The target is 4-carboxymuconolactone decarboxylase from Comamonadaceae.

Target sequence: MRGNRFQPLTWDVMTPEQQAMTRAVLDGKRGSMQGPYNVLLRSPEVGQLAQQFGAQTRFNSSLPLALNELAILLVASDWTAQFVWWAHRRIAEDAGLSPALIQAIATGESVPDGLQPEVKAVHQFCSELLRDKKVSDTTYASAVSQFGERGVVDLMATMSYYTLVCMSLNVDGYPLPDGAQAELFLK

Starting binder: VELSEEELEEIAAEADGMDDDERMELLARSDFNSNDPEVFRLIKQAFSPDPDIRNTALYKLLAIERAQ

Computed backbone of the complex, before any changes:
């Protein structure tokens, strides 16, 4: 378990509620206390709800993996959350997300031409929502056309969960693993 | 880092002797990359009710931690 402002807890000093949360995270689909769960452990009732919500957004979304990871990367870039970026960049690449698109998001450069319609719909939806705190009728219609209402809700759920993650890690000052480099430009 | 035969024997003895609190301490303290499918499988097997499956998984997880 890693942490900075929130010092890592050892199992033996945890309360029964903290131990129950830790067991649920480790025995669940996540299998790790990496990321926000050391922070959330200070409010184990919140942490239990967050780990269930996070599992739903990561493992049971109606969105294809590459598109769900694109949404995560866009949130991470918006928050300059270096650990979230580091952890999810490889998952996105392995799922087939364009390396040129990933690089453009990291640097704030213009996205490449010729994006597939579903990729473009996710990128536009997330970018508008993060920038404007709302989406245009055209952007909403494109997202619903690609994913249905279920997919739009699943997209917002992913964005919301990873906003909580980014807040937690940025407040903690959560370190990158040894030998990893920060890839996100300051915004 | 490669582990010596002696280190592997120490790890095997440690894994065989772990109770639930010691297993949970290992899993909670360690920086295992559960995005690696093999590591995730070992973590799931550490929760197996079968002691042979569980102890084998704990041995492998301890070896990964020690080799860092």
């Amino acid at each position: 378990m890693r942490g900075n402002r929130f010092q890592p807890l050892t199992w033996d000093v945890m309360t029964p509620e903290q131990q129950a949360m830790t067991r649920a995270v480790l025995d669940g689909k996540r299998g790790s206390m990496q990321g926000p769960y050391n922070v959330l452990l200070r409010s184990p009732e919140v942490g239990q709800l967050a780990q269930q919500f996070g599992a739903q957004t990561r493992f049971n979304s109606s969105l294809p993996l590459a598109l769900n990871e694109l949404a995560i990367l866009l949130v991470a870039s918006d928050w300059t959350a270096q650990f979230v970026w580091w952890a999810h960049r490889r998952i996105a690449e392995d799922a087939g997300l364009s390396p040129a698109l990933i690089q453009a998001i990291a640097t704030g450069e213009s996205v490449p031409d010729g994006l597939q319609p579903e990729v473009k719909a996710v990128h536009q939806f997330c970018s508008e929502l993060l920038r404007d705190k709302k989406v245009s009728d055209t952007t909403y219609a494109s997202a619903v056309s690609q994913f249905g209402e279920r997919g739009v809700v699943d997209l917002m759920a992913t964005m919301s969960y990873y906003t909580l993650v980014c807040m937690s890690l940025n407040v903690d000052g959560y370190p990158l693993p040894d030998g990893a480099q920060a890839e996100l430009f300051l915004k | 880092v490669e582990l010596s035969e002696e280190e592997l024997e120490e790890i095997a003895a440690e894994a065989d002797g772990m109770d639930d609190d010691e297993r949970m301490e290992l899993l909670a303290r360690s920086d295992f990359n559960s995005n690696d499918p093999e590591v995730f499988r070992l973590i799931k097997q550490a929760f197996s009710p079968d002691p042979d499956i569980r102890n084998t998984a704990l041995y492998k997880l301890l070896a990964i931690e020690r080799a860092q």

All structures and changes in binding are computational predictions, unconfirmed by measurement.

## Step 1: L27V and F47Y

Binder L27 (helix 2) and F47 (helix 3) both rest against target L26, and F47 also touches target D27. With L27V and F47Y, the binder is predicted to hold the target far less firmly. No reliable pose emerges, and the effects of the shorter valine and added hydroxyl cannot be separated. The starting design remains the current lead.

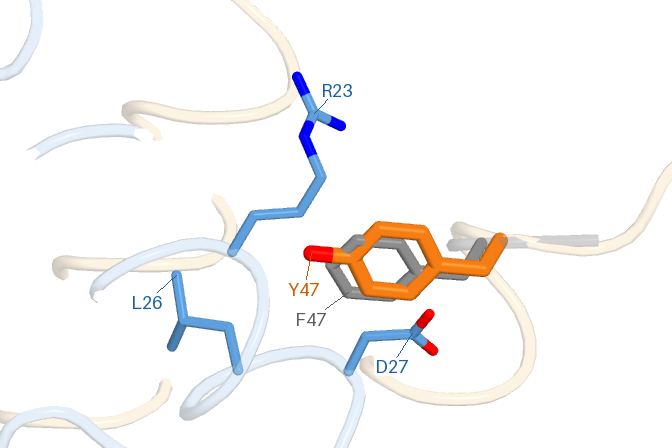
F47Y superposed on the earlier pose, with the old side chain gray, the new one orange, and target R23, L26 and D27 blue. Each close-up shows one of several predicted models, with close polar atoms joined by dashes; only those that persist from model to model count as bonds in the text.

## Step 2: I43L and F47Y

F47Y is now paired with a replacement of binder I43 (helix 3), which lies against target G31. One would expect this variant to bind far more weakly than the current lead. Its placement is uncertain, leaving no contacts to explain the loss, and it is discarded.

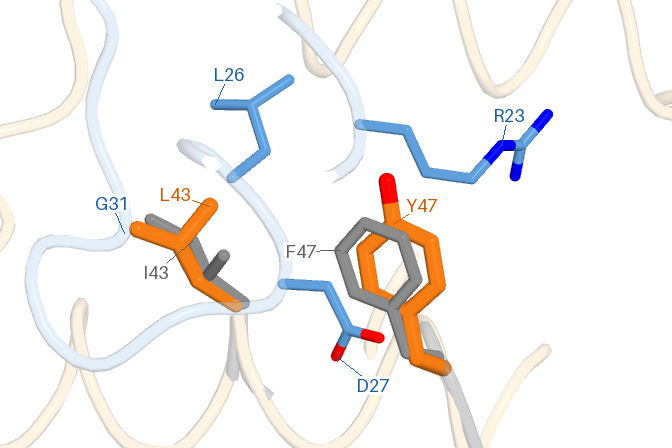
I43L and F47Y superposed on the earlier pose, near target R23, L26, D27 and G31.

## Step 3: R29F

Binder R29 (helix 2) shares a backbone hydrogen bond with target M1. The binder bearing R29F is predicted to engage the target about as tightly as the current lead does. Phenylalanine preserves that bond and touches target M1, L9, T10 and W11, while binder D31 loses its hydrogen bond to target Q34. The added packing brings no evident benefit, and R29 stays.

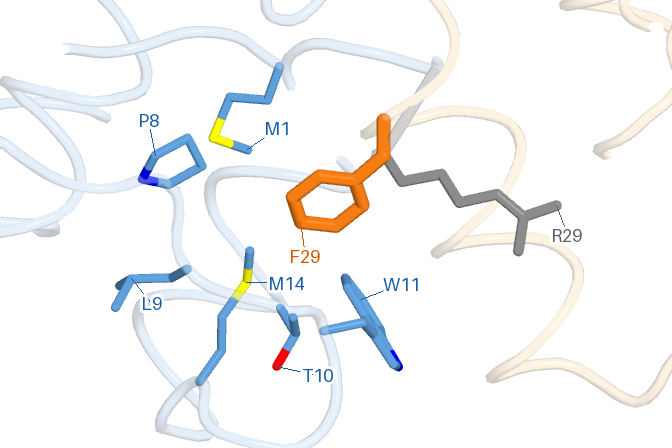
R29F with target M1, P8, L9, T10, W11 and M14.

## Step 4: D20E and L27I

In helix 2, binder D20 forms a salt bridge with target R23, and binder L27 contacts target L26. Together, D20E and L27I greatly weaken predicted affinity. Without a dependable pose the cause is unresolved, and neither is kept.

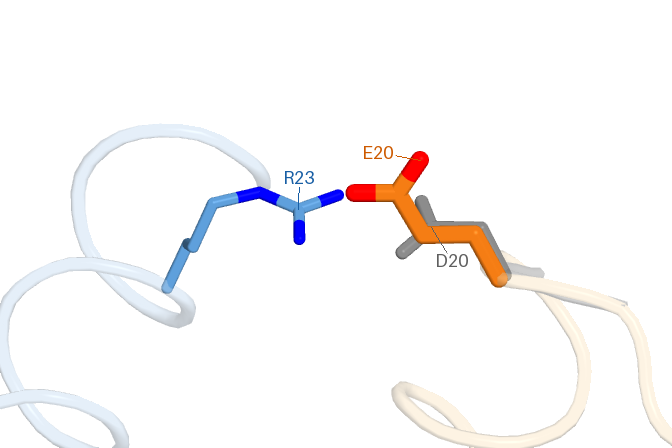
D20E superposed on the earlier pose, beside target R23.

## Step 5: E25D and F47K

Binder E25 (helix 2) touches target W11, hydrogen-bonds to its backbone and lies near the like-charged target D12; binder F47 covers target L26 and D27. With E25D and F47K, the modelled binder holds the target less firmly. It cannot be placed reliably and is dropped. Shorter reach at position 25 or loss of the ring at 47 could contribute.

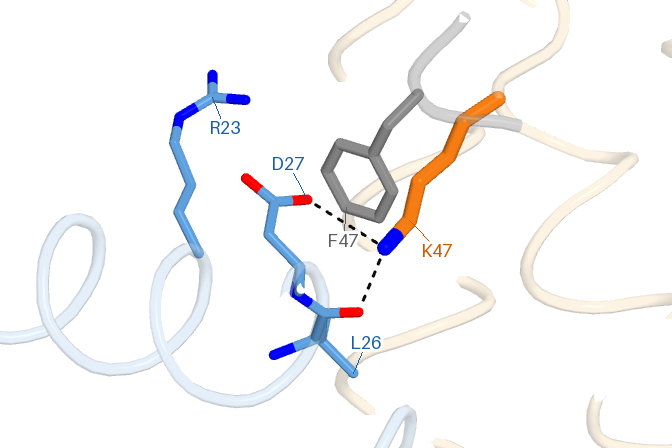
F47K with target R23, L26 and D27.

## Step 6: F47L

Leucine replaces binder F47, the ring lying across target L26 and D27. The variant would be expected to bind more weakly than the current lead. Its pose is uncertain, but the result suggests that hydrophobicity alone is insufficient, and that a broad ring better covers this target helix. F47 stays.

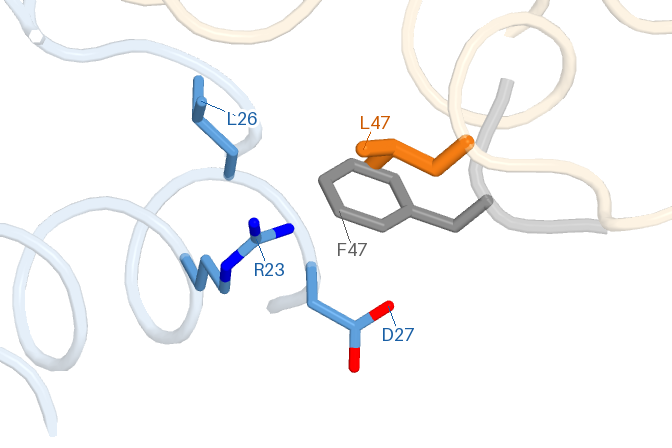
F47L with target R23, L26 and D27.

## Step 7: D20Q and I43N

Binder D20 pairs with target R23, and binder I43 meets target G31. The binder bearing D20Q and I43N is computed to engage the target far less tightly than the current lead. No clear binding mode results, and both replacements are rejected. Removing a charge and making a nonpolar contact polar are each plausible costs.

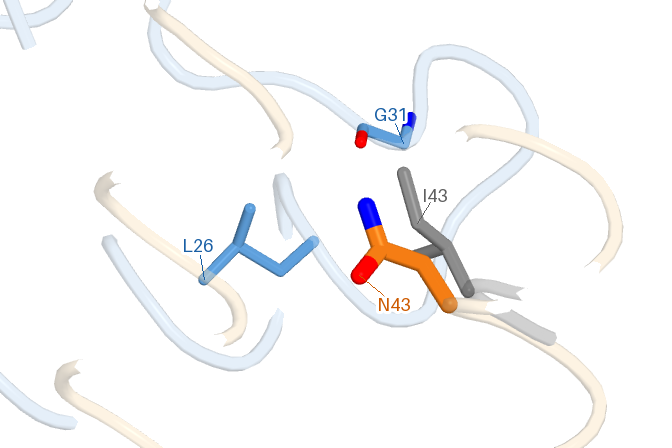
I43N superposed on the earlier pose, near target L26 and G31.

## Step 8: L42A

Binder L42 (helix 3) has no persistent contact with the target. L42A leaves predicted affinity essentially as is. Alanine makes no lasting contact either, consistent with a position outside the interface. The current lead is unchanged.

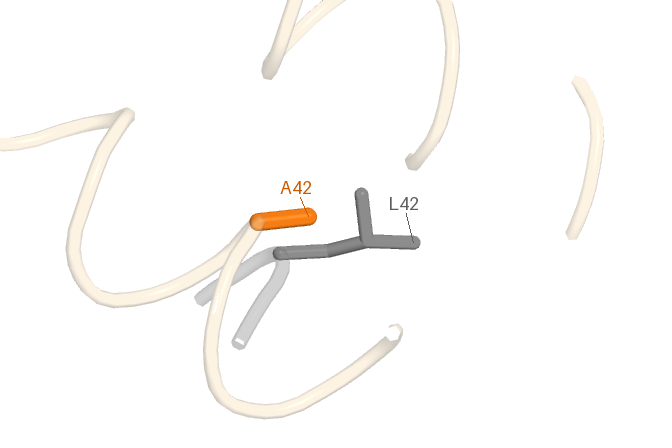
L42A, with no target residue close enough to draw.

## Step 9: D20E and F47L

These replacements affect binder D20, the partner of target R23, and binder F47, which contacts target L26 and D27. With both, the binder is predicted to hold the target less firmly. The pose is unresolved and the pair is discarded. The loss resembles that of F47L alone, so D20E need not be responsible.

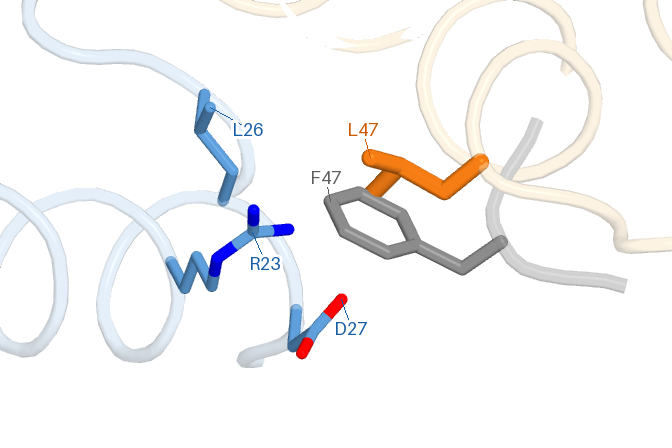
F47L beside target R23, L26 and D27.

## Step 10: M24L and A28S

In helix 2, binder M24 lies against target W11 and R23, and binder A28 shares a backbone hydrogen bond with target M1. One would expect the M24L/A28S variant to bind much more weakly than the current lead. It has no trustworthy pose and is set aside. Branched leucine may fit less well than flexible methionine, or serine may be too polar here.

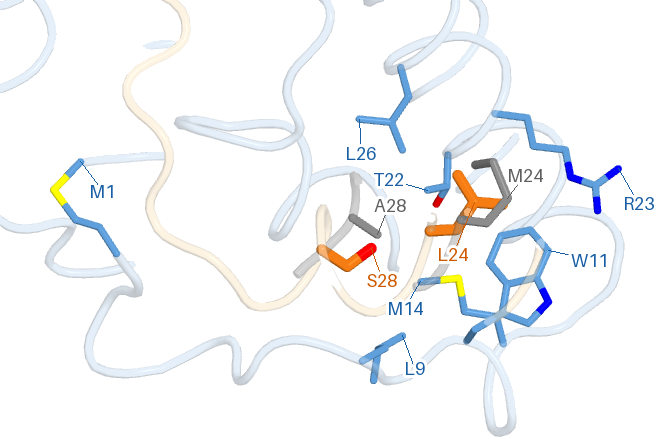
M24L and A28S with target M1, L9, W11, M14, T22, R23 and L26.

## Step 11: I43M

Binder I43, which abuts G31 in a target loop, is replaced alone. The binder bearing I43M is predicted to engage the target far less tightly than the current lead. Its contacts cannot be assigned, and I43 stays. A need for isoleucine's compact, β-branched shape would also fit the losses accompanying I43L and I43N.

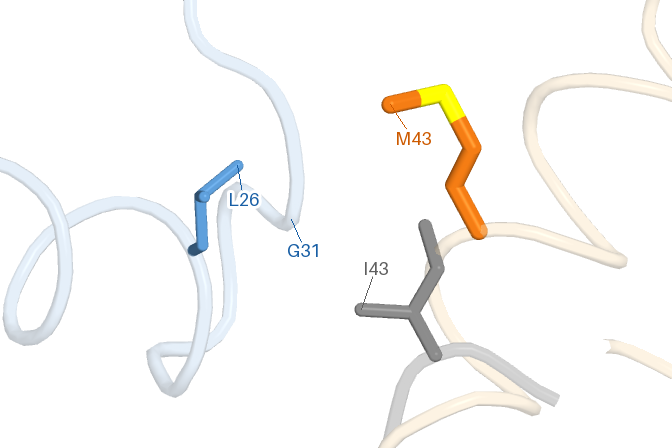
I43M with target L26 and G31.

## Step 12: D20E and A28I

Binder D20 pairs with target R23, while binder A28 meets target M1 through the backbone. D20E with A28I greatly improves predicted affinity. Both interactions persist, and I28 now packs against target M1, W11 and T22, although binder R29 loses its backbone bond to M1. Filling this largely nonpolar patch is a plausible explanation, but neither replacement is tested alone. The variant becomes the current lead.

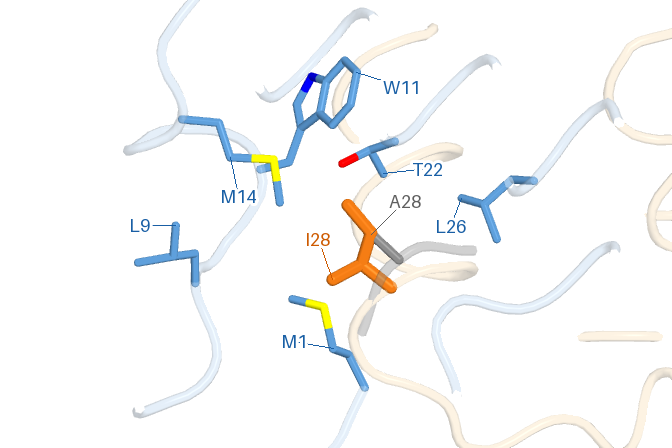
A28I with target M1, L9, W11, M14, T22 and L26.

## Step 13: F40H and F47K

In helix 3, binder F40 rests on target K29 and G31, and binder F47 on target L26 and D27. With F40H and F47K, the modelled binder holds the target less firmly. H40 only grazes target S32 and Q34; K47 keeps both contacts and adds a salt bridge to target D27. The pose shifts, bringing contacts with target T10 and S32 but costing helix 2 its packing on target R23 and L26 and its backbone bond to target M1. These losses may outweigh the gains, and neither replacement is kept.

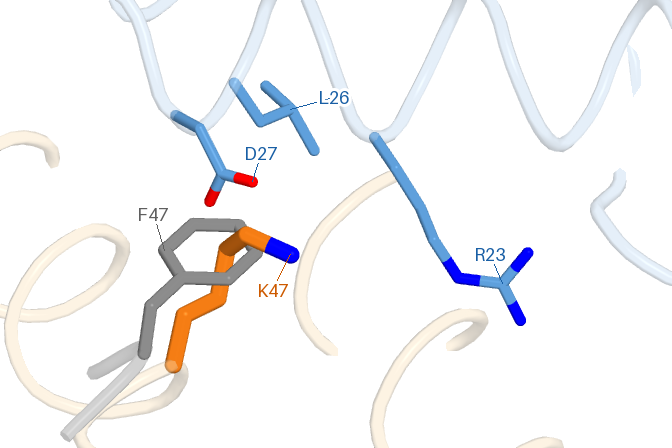
F47K near target R23, L26 and D27.

## Step 14: R29F

In the current lead, binder R29 only brushes target M1. The R29F variant would be expected to bind about as tightly as that lead. The ring contacts target M1, P8 and T10, suggesting again that extra packing from this position matters little. It is not adopted.

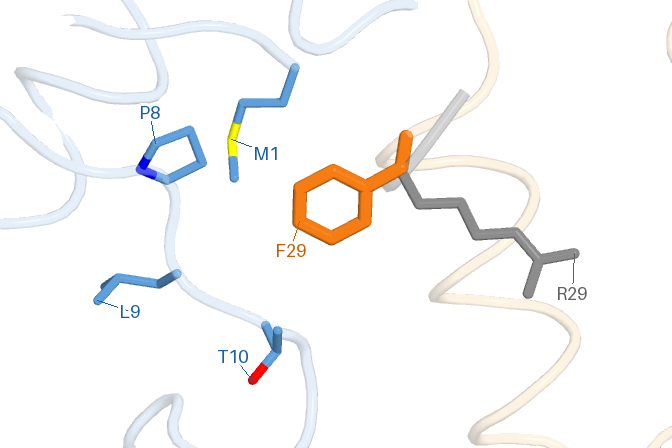
R29F with target M1, P8, L9 and T10.

## Step 15: F47K

Binder F47, over target L26 and D27, is the only residue replaced. The binder bearing F47K is predicted to engage the target less tightly than the current lead. Lysine touches both residues and forms a salt bridge with D27, but the pose moves. Binder D31 gains hydrogen bonds to target S32 and M33, while binder L27 and I28 lose target L26 and M1, respectively. The ring probably helps keep the binder seated, and it is retained.

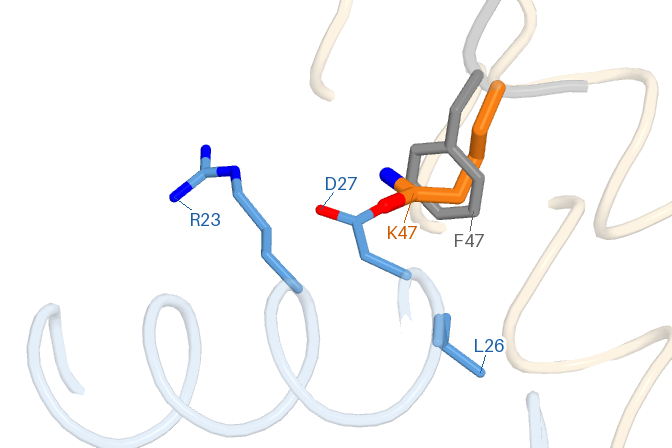
F47K beside target R23, L26 and D27.

## Step 16: D21P

Binder D21, early in helix 2, touches and hydrogen-bonds to target W11. D21P improves computed affinity. Proline gives up the hydrogen bond but still lies against W11, and binder E25 gains contact with target T10. Its nonpolar ring may suit the indole, and proline is often well tolerated near the start of a helix. This variant becomes the current lead.

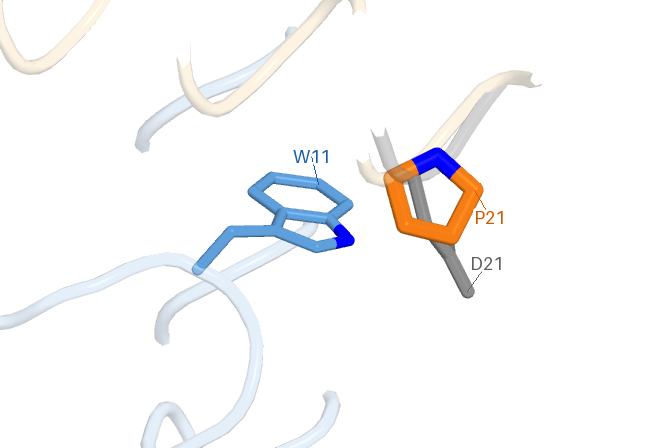
D21P with target W11.

## Resulting design and target preferences

The best design carries D20E, D21P and A28I, and is predicted to bind far more tightly than the starting binder, with a confidently modelled interface.

Final binder: VELSEEELEEIAAEADGMDEPERMELLIRSDFNSNDPEVFRLIKQAFSPDPDIRNTALYKLLAIERAQ

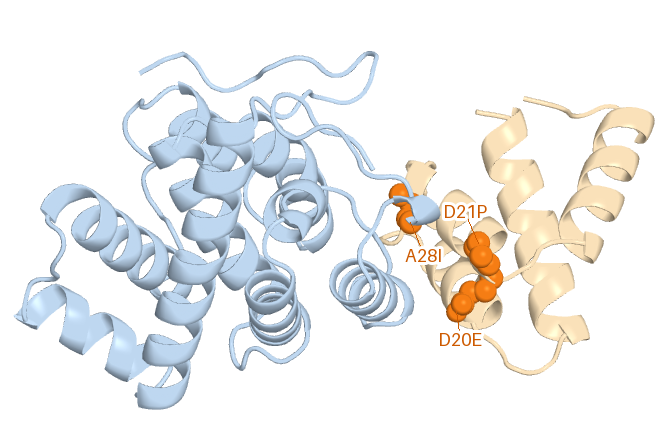
The final complex, with the target pale blue, the binder pale orange, and side chains differing from the start as orange spheres.

The predictions favor nonpolar packing around target W11, supplied by binder P21, M24 and I28, alongside an acidic residue at binder position 20 facing target R23. On the target helix bearing L26 and D27, they favor phenylalanine at binder position 47, with binder L27 also meeting L26. Binder F40 covers the target loop at K29 and G31, and isoleucine is preferred at binder position 43, although it is not among the final contacts.

Polar contacts complete the modelled interface: binder D31 and K44 form salt bridges with target R2 and D27, and binder E25, S34 and N35 hydrogen-bond to target W11, R30 and R58, respectively. None is tested in isolation.

The predictions argue against methionine at binder position 43 and against leucine or lysine at 47, even when lysine adds a salt bridge. Replacements at binder positions 24, 25, 27 and 40 warrant caution, though they are tried only in pairs. R29F and L42A offer no predicted gain.